User: The target is the methyltransferase type 11 domain-containing protein from Lysobacter.

Target sequence: MIEHVPDLVGFLHHCDTLLREGRVLSLAVPDQRYCFDRLRALTGLSQLIDAHLQGRRNHSPGQVADYFLNVVKLDGRIAWDAALAAGRSLSSVEFVHTVQDANTGMDAVRKHDAYLDIHAWCFTPSWFRLLLDDLNRLGLVALRERSFSATQGHEFYIALSRDGAGPDRDRLALMREAETEIAACAL

Starting minibinder: MKYVAKRKGNKVKVYPEDSDPKDKDYVEFILKKDEDTGLYYLSNAKYYYKNGKKISSIDVSSSRVDLDI

Here is the predicted structure of the unmutated complex.
Amino acid sequence: MIEHVPDLVGFLHHCDTLLREGRVLSLAVPDQRYCFDRLRALTGLSQLIDAHLQGRRNHSPGQVADYFLNVVKLDGRIAWDAALAAGRSLSSVEFVHTVQDANTGMDAVRKHDAYLDIHAWCFTPSWFRLLLDDLNRLGLVALRERSFSATQGHEFYIALSRDGAGPDRDRLALMREAETEIAACAL
Amino acid sequence: MKYVAKRKGNKVKVYPEDSDPKDKDYVEFILKKDEDTGLYYLSNAKYYYKNGKKISSIDVSSSRVDLDI
């Protein structure tokens, strides 16, 4: 869900408005390593902040082009797991779409403000934990990590609340873990 | 910014405190009940904005968002 919203910070504000005191928001988040986002760049903190502060209500032409150009399949699947990825290489994946699909999608946004239901955002577990903690440190999000569950299949899980303690890692540790997450994945 | 949430059945409208929801400048969340837990989750978010009559809707049912409300 959150990977599709144009303004993730705004979405978290809307969810926070619904939460009563001591209540939690639970997210299942795609792990970029085990889905069609495998070859896409990690989402930058600046992208999330700018989408929110600029009041973005749609995906940009660039996000649409990046999505269509770069999403891949493994054995005909758009989602998999660590077991299927094991022993594989870049030669094992195929692109899902064409350059023409990327151009058509980008033009639909530029010319008609069309909504295309893409993955706007790409995360690994430690990278997402870092982004969320930084958004909280910057005062952009009131919710904090209450609990975290490592990836099972192609999704990891995080519970958020206003009274959450945050991650049990400092920023530099989360950055190192995120680098290890990407580097350890053969595919 | 401060938001107001107004629930009507299984729908919740969320909008800025100083705005008028009649101007179609809000988000509408669709709640569904989990029959196993009795708790609610978001199944859809529909975004509405004033820039003419264009309505955008995002289907959020692909990855569940659980709210303890």

Expert: Every structure and binding outcome here is a prediction from a modelled interface, not a measurement.

User: Does D25L, in a binder loop, reduce the starting design's affinity for the target?

Expert: No, it is predicted to raise it. D25 forms a salt bridge with the target's R57, whereas leucine hydrogen-bonds to R57 through its backbone. The pose shifts: the binder's Y48 also bonds to R57, and its Y47 and Y49 reach the target's P6 and D113, while its V65 leaves the target's M1 and F11. The new arrangement seems to outweigh the lost charge pair. This mutant becomes the reference.

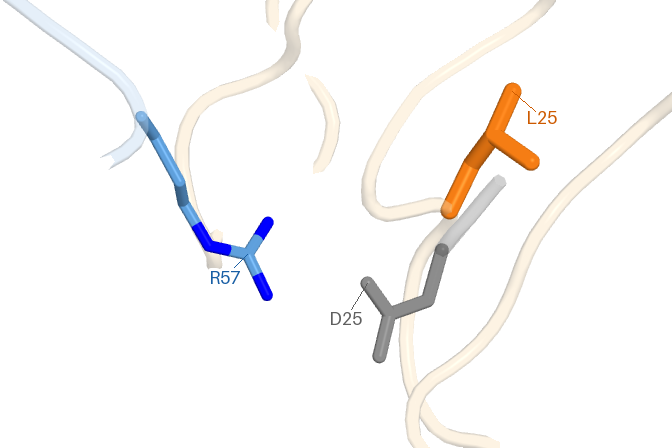
D25L beside the target's R57, with the old side chain gray, the new one orange and target residues blue. These views use one predicted model apiece and draw its polar contacts as dashes; the text follows the consensus of the predictions, so the two can differ.

User: Predict the direction in which L31I with S56Y, in binder strands 3 and 5, shifts affinity.

Expert: Downward; affinity likely drops sharply. Neither residue at position 31 keeps steady contact with the target. S56 rests against the target's Y115, and tyrosine also reaches P6 and R57, but the binder loses L25's backbone bond and Y47's contact with P6. The ring may displace its neighbours, though L31I could contribute. The reference stays.

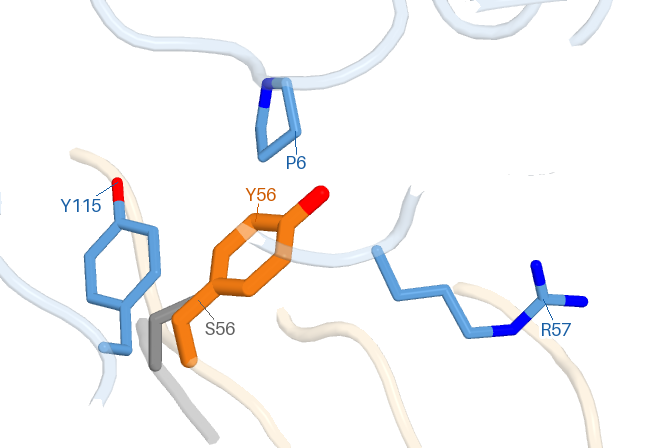
S56Y with the target's P6, R57 and Y115.

User: Does V65I, in strand 6, weaken the interaction between binder and target?

Expert: No, the modelled interaction is essentially unaffected. Valine lies against the target's C15 and L19, and isoleucine adds the target's L25, while the binder's S63 loses touch with the target's F11. This greasy patch apparently accepts an extra methyl group without rewarding it, so valine stays.

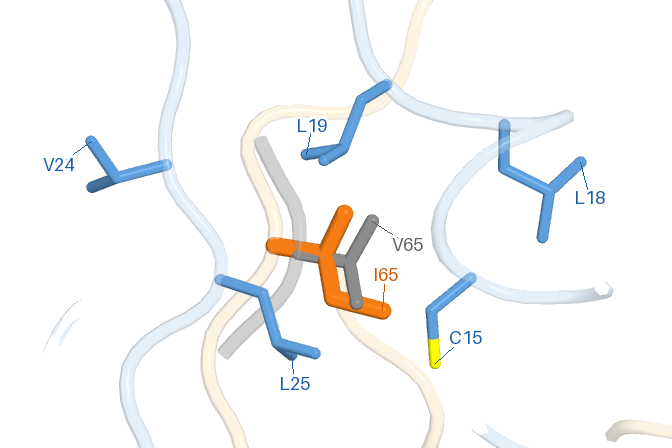
V65I among the target's C15, L18, L19, V24 and L25.

User: Is the mutant combining the loop edit P21D with S56Y worse at binding than the reference?

Expert: Yes, it is predicted to be worse. Position 21 has no lasting target contact either way. Y56 adds the target's P6 to Y115, but the binder's Y47 again loses P6, and its I55 leaves the target's R57 and N58. Suspicion falls on the tyrosine, although it is again not alone. Neither edit is kept.

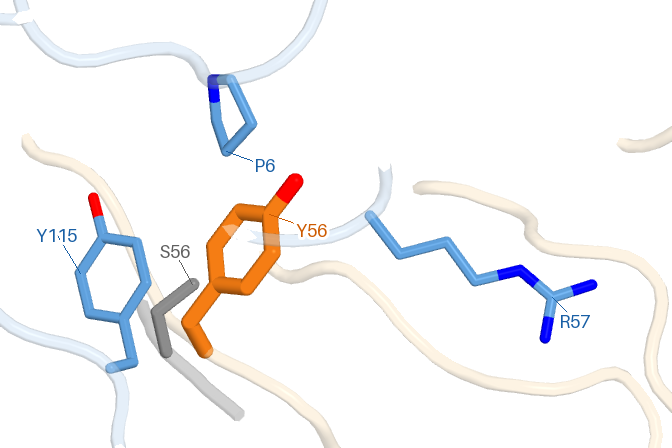
S56Y near the target's P6, R57 and Y115.

User: Do Y47R in strand 4 and D66E in strand 6 together reduce affinity?

Expert: Yes, predicted affinity falls steeply, and the mutant has no reliable placement on the target. In the reference, Y47 leans on the target's P6 and R57, and D66 forms a salt bridge with its R23. Arginine could repel R57, and the longer glutamate could disturb the bridge, but their effects cannot be separated. Both are dropped.

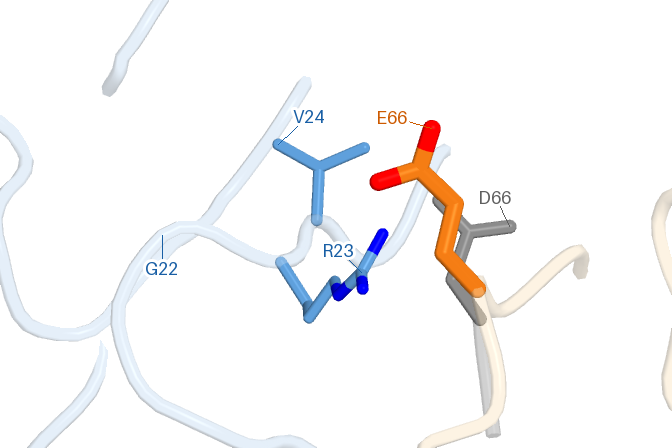
D66E with the target's G22, R23 and V24.

User: Which way does affinity move with Y26H in strand 3 plus D68L near the binder's C-terminus?

Expert: Downward, and likely by a lot. Y26 hydrogen-bonds to the target's D7 and the backbone of R56; histidine gives up those bonds and bonds to R57 instead. D68 forms a salt bridge with the target's R20, while leucine merely rests against R23. The pose shifts, and either loss of polar pairing could be responsible. The reference is unchanged.

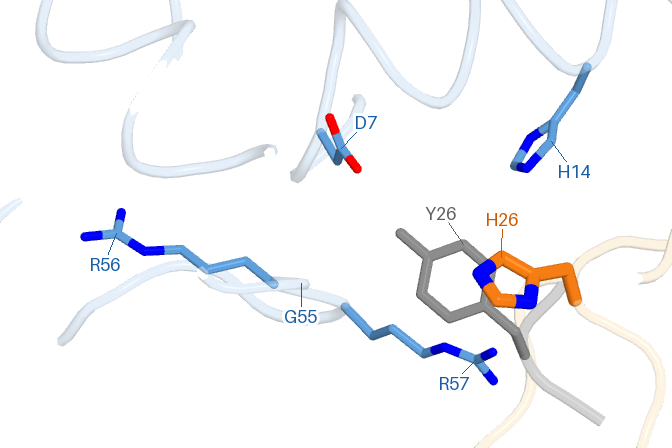
Y26H with the target's D7, H14, G55, R56 and R57.

User: Does Y3P in strand 1, together with the loop edit V60G, weaken the interaction?

Expert: No, the modelled interaction tightens. Proline keeps tyrosine's contact with the target's H14. Glycine gives up valine's contact with the target's F11 and only grazes M1. Yet the pose shifts so that the binder's L42 and A45 meet M1, and its S63 forms a backbone hydrogen bond with it. Smaller side chains may let the binder settle around the target's N-terminus, though neither edit can take sole credit. This is the new reference.

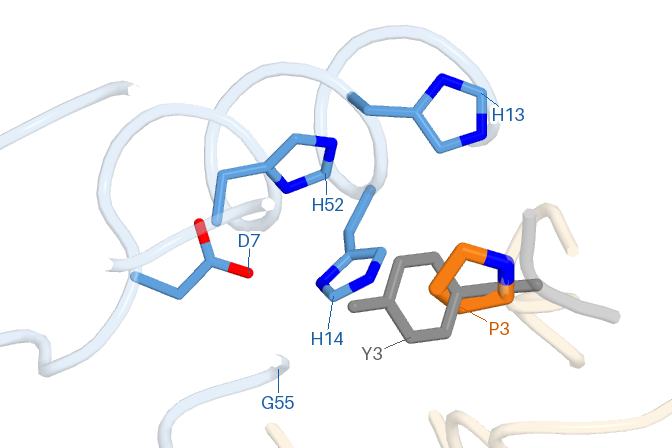
Y3P with the target's D7, H13, H14, H52 and G55.

User: Is the L67I mutant, changed in strand 6, a worse binder than the reference?

Expert: Yes, far worse in the prediction. L67 nestles among the target's C15, L18, L19 and L25. Isoleucine keeps the leucines but misses C15, and the binder's I69 loses the target's L19. The two side chains are equally large and greasy, so shape probably matters: branching next to the backbone seems to fit this patch poorly. Leucine stays.

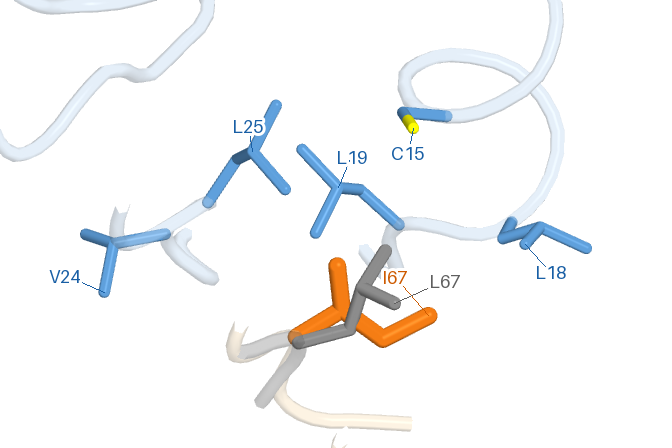
L67I among the target's C15, L18, L19, V24 and L25.

User: Does the loop edit R64K reduce affinity?

Expert: No, it leaves predicted affinity about as it is. Both residues hydrogen-bond to the target's A28 backbone to backbone, which plausibly makes the swap between positive side chains unimportant. The binder's I55 regains the target's N58 without clear benefit, and R64 is retained.

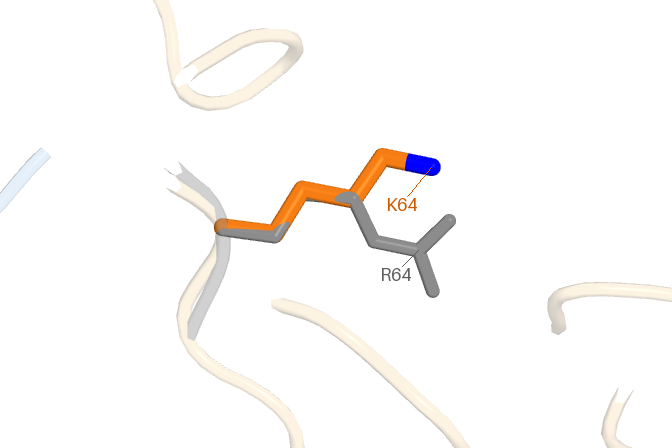
R64K, with no target residue near enough to be drawn.

User: Predict how S63E and V65A, on either side of that residue, shift affinity.

Expert: Upward; affinity likely rises. Glutamate keeps serine's backbone bond to the target's M1 and its contact with P30, and trades hydrogen bonds to E155 for one to H154, despite lying near the negative E3 and E155. Alanine keeps the target's M1 but loses F11 and L27. Elsewhere, the binder's P3, V27 and F29 gain the target's T17, H14 and L18, respectively. Better seating on that helix may offset the like charges, though the edits' shares are unknown. The pair joins the reference.

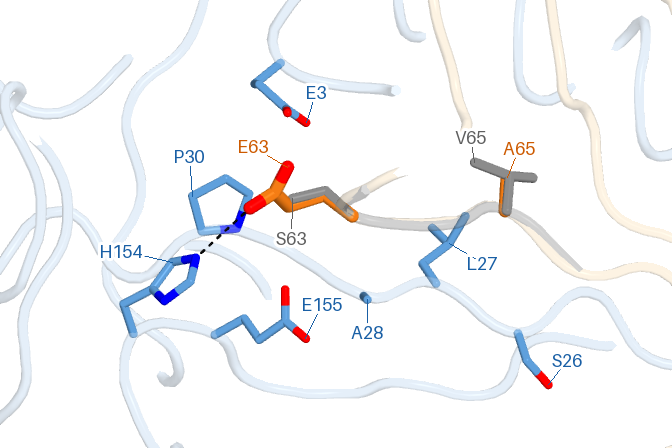
S63E and V65A with the target's E3, S26, L27, A28, P30, H154 and E155.

User: Does A65E weaken the interaction?

Expert: Yes, it is predicted to weaken it greatly, leaving no trustworthy pose. A65 touches the target's M1, and valine and isoleucine here also meet nonpolar residues. Glutamate would probably bury a charge without a partner. Alanine stays.

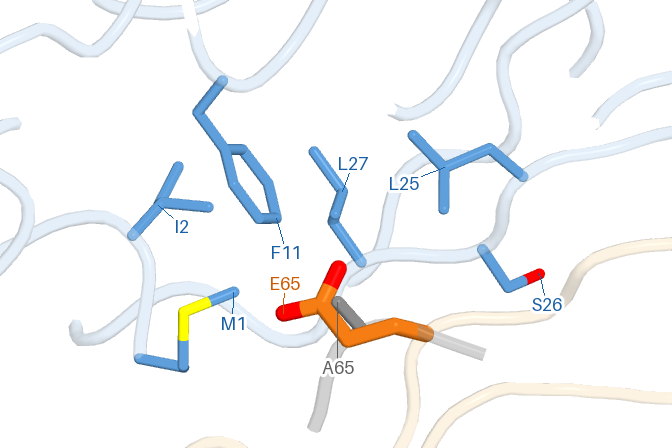
A65E with the target's M1, I2, F11, L25, S26 and L27.

User: Is the mutant with S56V and E63K worse at binding than the reference?

Expert: Yes, it is expected to be much worse, and its position on the target is uncertain. Lysine might seem a natural partner for the target's E3 and E155, but it replaces the glutamate that bonds to H154. Valine meanwhile puts a branched side chain where serine meets the target's Y115. Either could be the cause, and neither is kept.

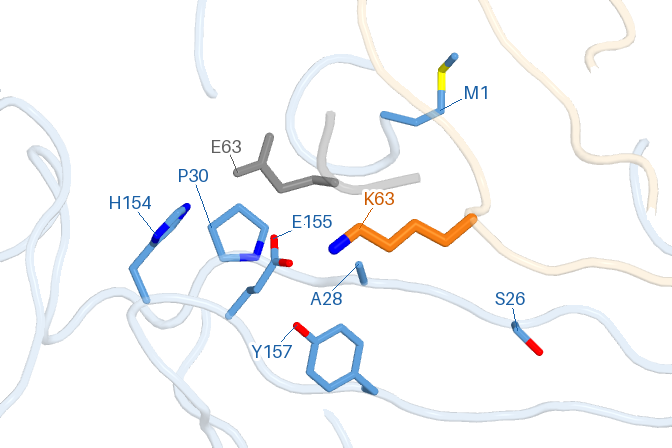
E63K laid onto the reference's pose, with the target's M1, S26, A28, P30, H154, E155 and Y157.

User: Do L42R in strand 4 and I55V in strand 5 reduce affinity?

Expert: Yes, they reduce predicted affinity drastically, and no dependable complex emerges. L42 sits against the target's F11, and I55 spans its R57, N58 and Y115. Arginine would bring charge to a greasy spot, and valine would shorten the reach at position 55. The charge looks the harsher change, but that is an inference. The reference stands.

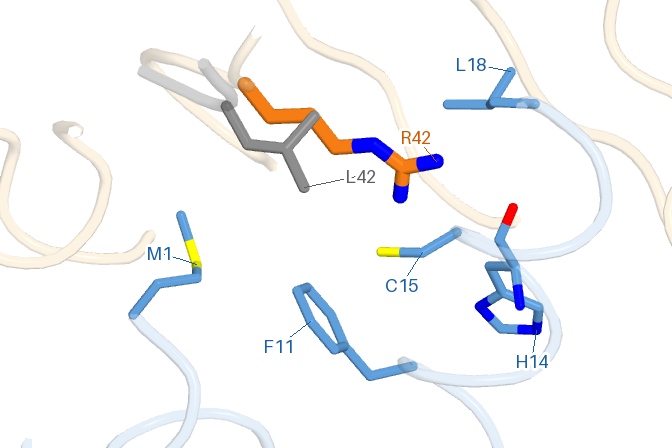
L42R laid onto the reference's pose, with the target's M1, F11, H14, C15 and L18.

User: In which direction does the binder's L25F shift affinity?

Expert: Downward; a large drop is likely. Leucine's backbone bond to the target's R57 gives way to simple contact from phenylalanine. The binder's P3, Y26 and Y47 also lose the target's T17, H14 and P6, respectively. Leucine's advantage over aspartate therefore seems to come from the pose it allows more than from greasiness alone. It stays.

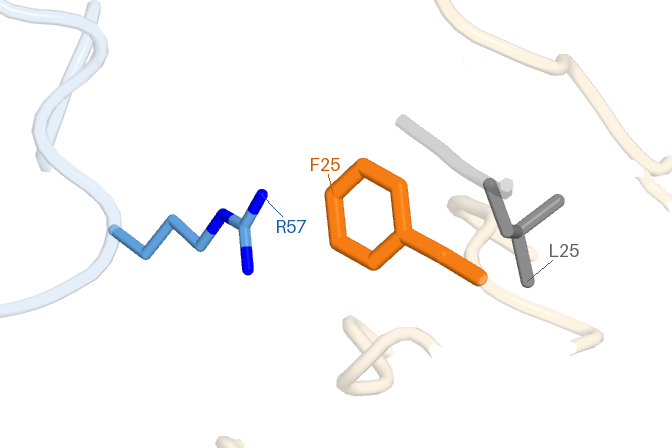
L25F beside the target's R57.

User: Does S56F, on its own, weaken the interaction?

Expert: Yes, the modelled interaction weakens markedly. Like tyrosine, phenylalanine adds the target's P6 to serine's contact with Y115. The binder's Y26 gains the target's R56 and R57, but its P3 and V27 come away from the target's H14. With no accompanying edit, this suggests that a ring here pries the binder out of position. Serine is kept.

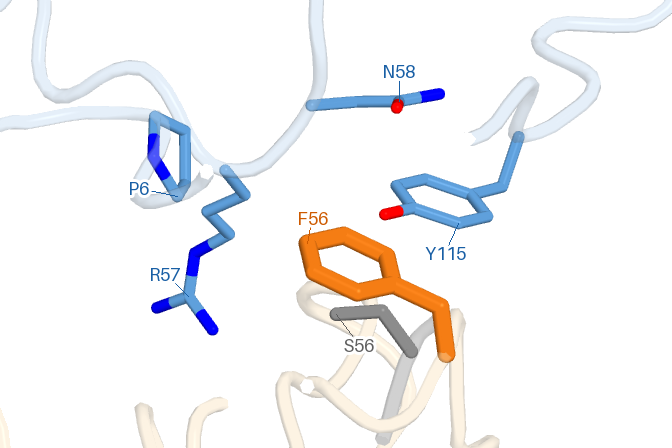
S56F with the target's P6, R57, N58 and Y115.

User: Is the mutant with I58R in strand 5 and E63S worse at binding than the reference?

Expert: Yes, predicted binding is far worse. I58 touches the target's H4, V5 and Y115; arginine keeps H4 and forms a salt bridge with D117, but abandons V5 and Y115. Serine bonds to the target's E3 and E155 instead of H154, and the binder's P3 leaves the target's helix. The new polar bonds apparently fail to repay the lost contacts, though blame cannot be assigned to one edit. Both are discarded.

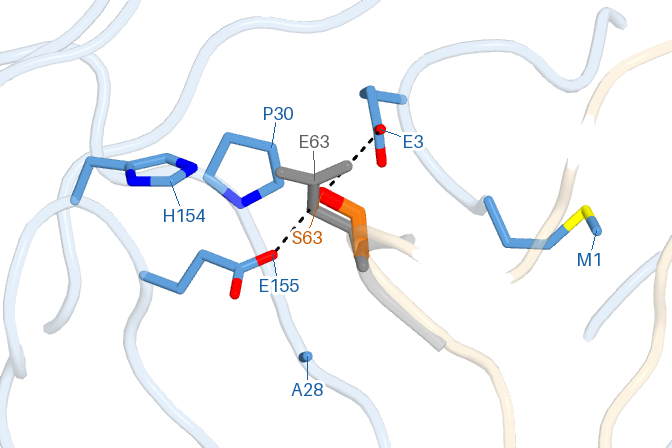
E63S with the target's M1, E3, A28, P30, H154 and E155.

User: Does Y48L, in strand 4, reduce affinity?

Expert: Yes, predicted affinity drops severely, with no credible pose. Y48 bonds to the target's R57 only through its backbone, which leucine could also do, so the contacts do not explain this. The ring may support the binder's own fold. Tyrosine stays.

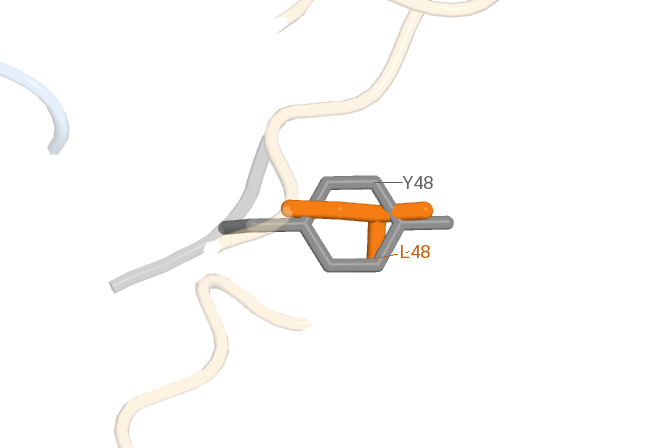
Y48L laid onto the reference's pose, with no target residue near enough to be drawn.

User: Which design is best overall, and what does this target want?

Expert: The best carries Y3P, D25L, V60G, S63E and V65A. It is predicted to bind far better than the start, with a confidently modelled interface.

Final sequence: MKPVAKRKGNKVKVYPEDSDPKDKLYVEFILKKDEDTGLYYLSNAKYYYKNGKKISSIDGSSERADLDI

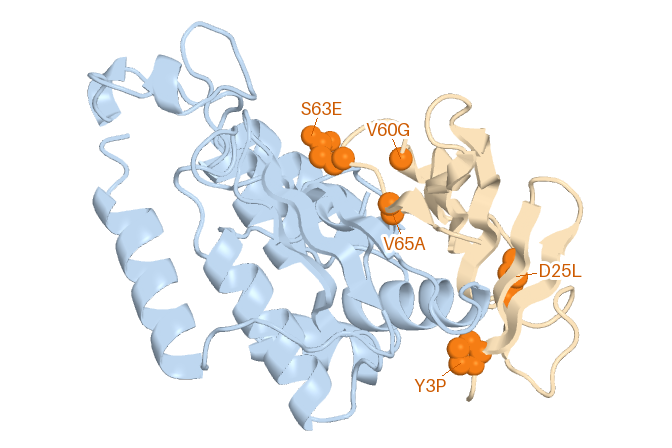
The final complex, with the target pale blue, the binder pale orange and side chains that differ from the start as orange spheres.

The predictions favor a largely nonpolar face, supplied by the binder's P3, V12, V14, V27, F29 and L42, against the target's helix around F11, H14 and L18. Beside it, binder positions 64, 66 and 68 pair their backbones with the target's A28, S26 and V24. Along that edge, the favored choices are a small or moderate nonpolar residue at 65, leucine at 67 and aspartate at 68, opposite the target's R23. Glutamate at 63 and glycine at 60 are supported only as members of paired edits.

Around the target's R57 and Y115, the predictions favor leucine at binder position 25, tyrosine at 48 and a small serine at 56, with Y47, I55 and I58 supplying further contact. They disfavor aromatic rings at 25 and 56, isoleucine at 67, glutamate at 65 and, less certainly, arginine at 42, 47 or 58. An added contact or salt bridge seems worth little if it unseats the rest of the binder.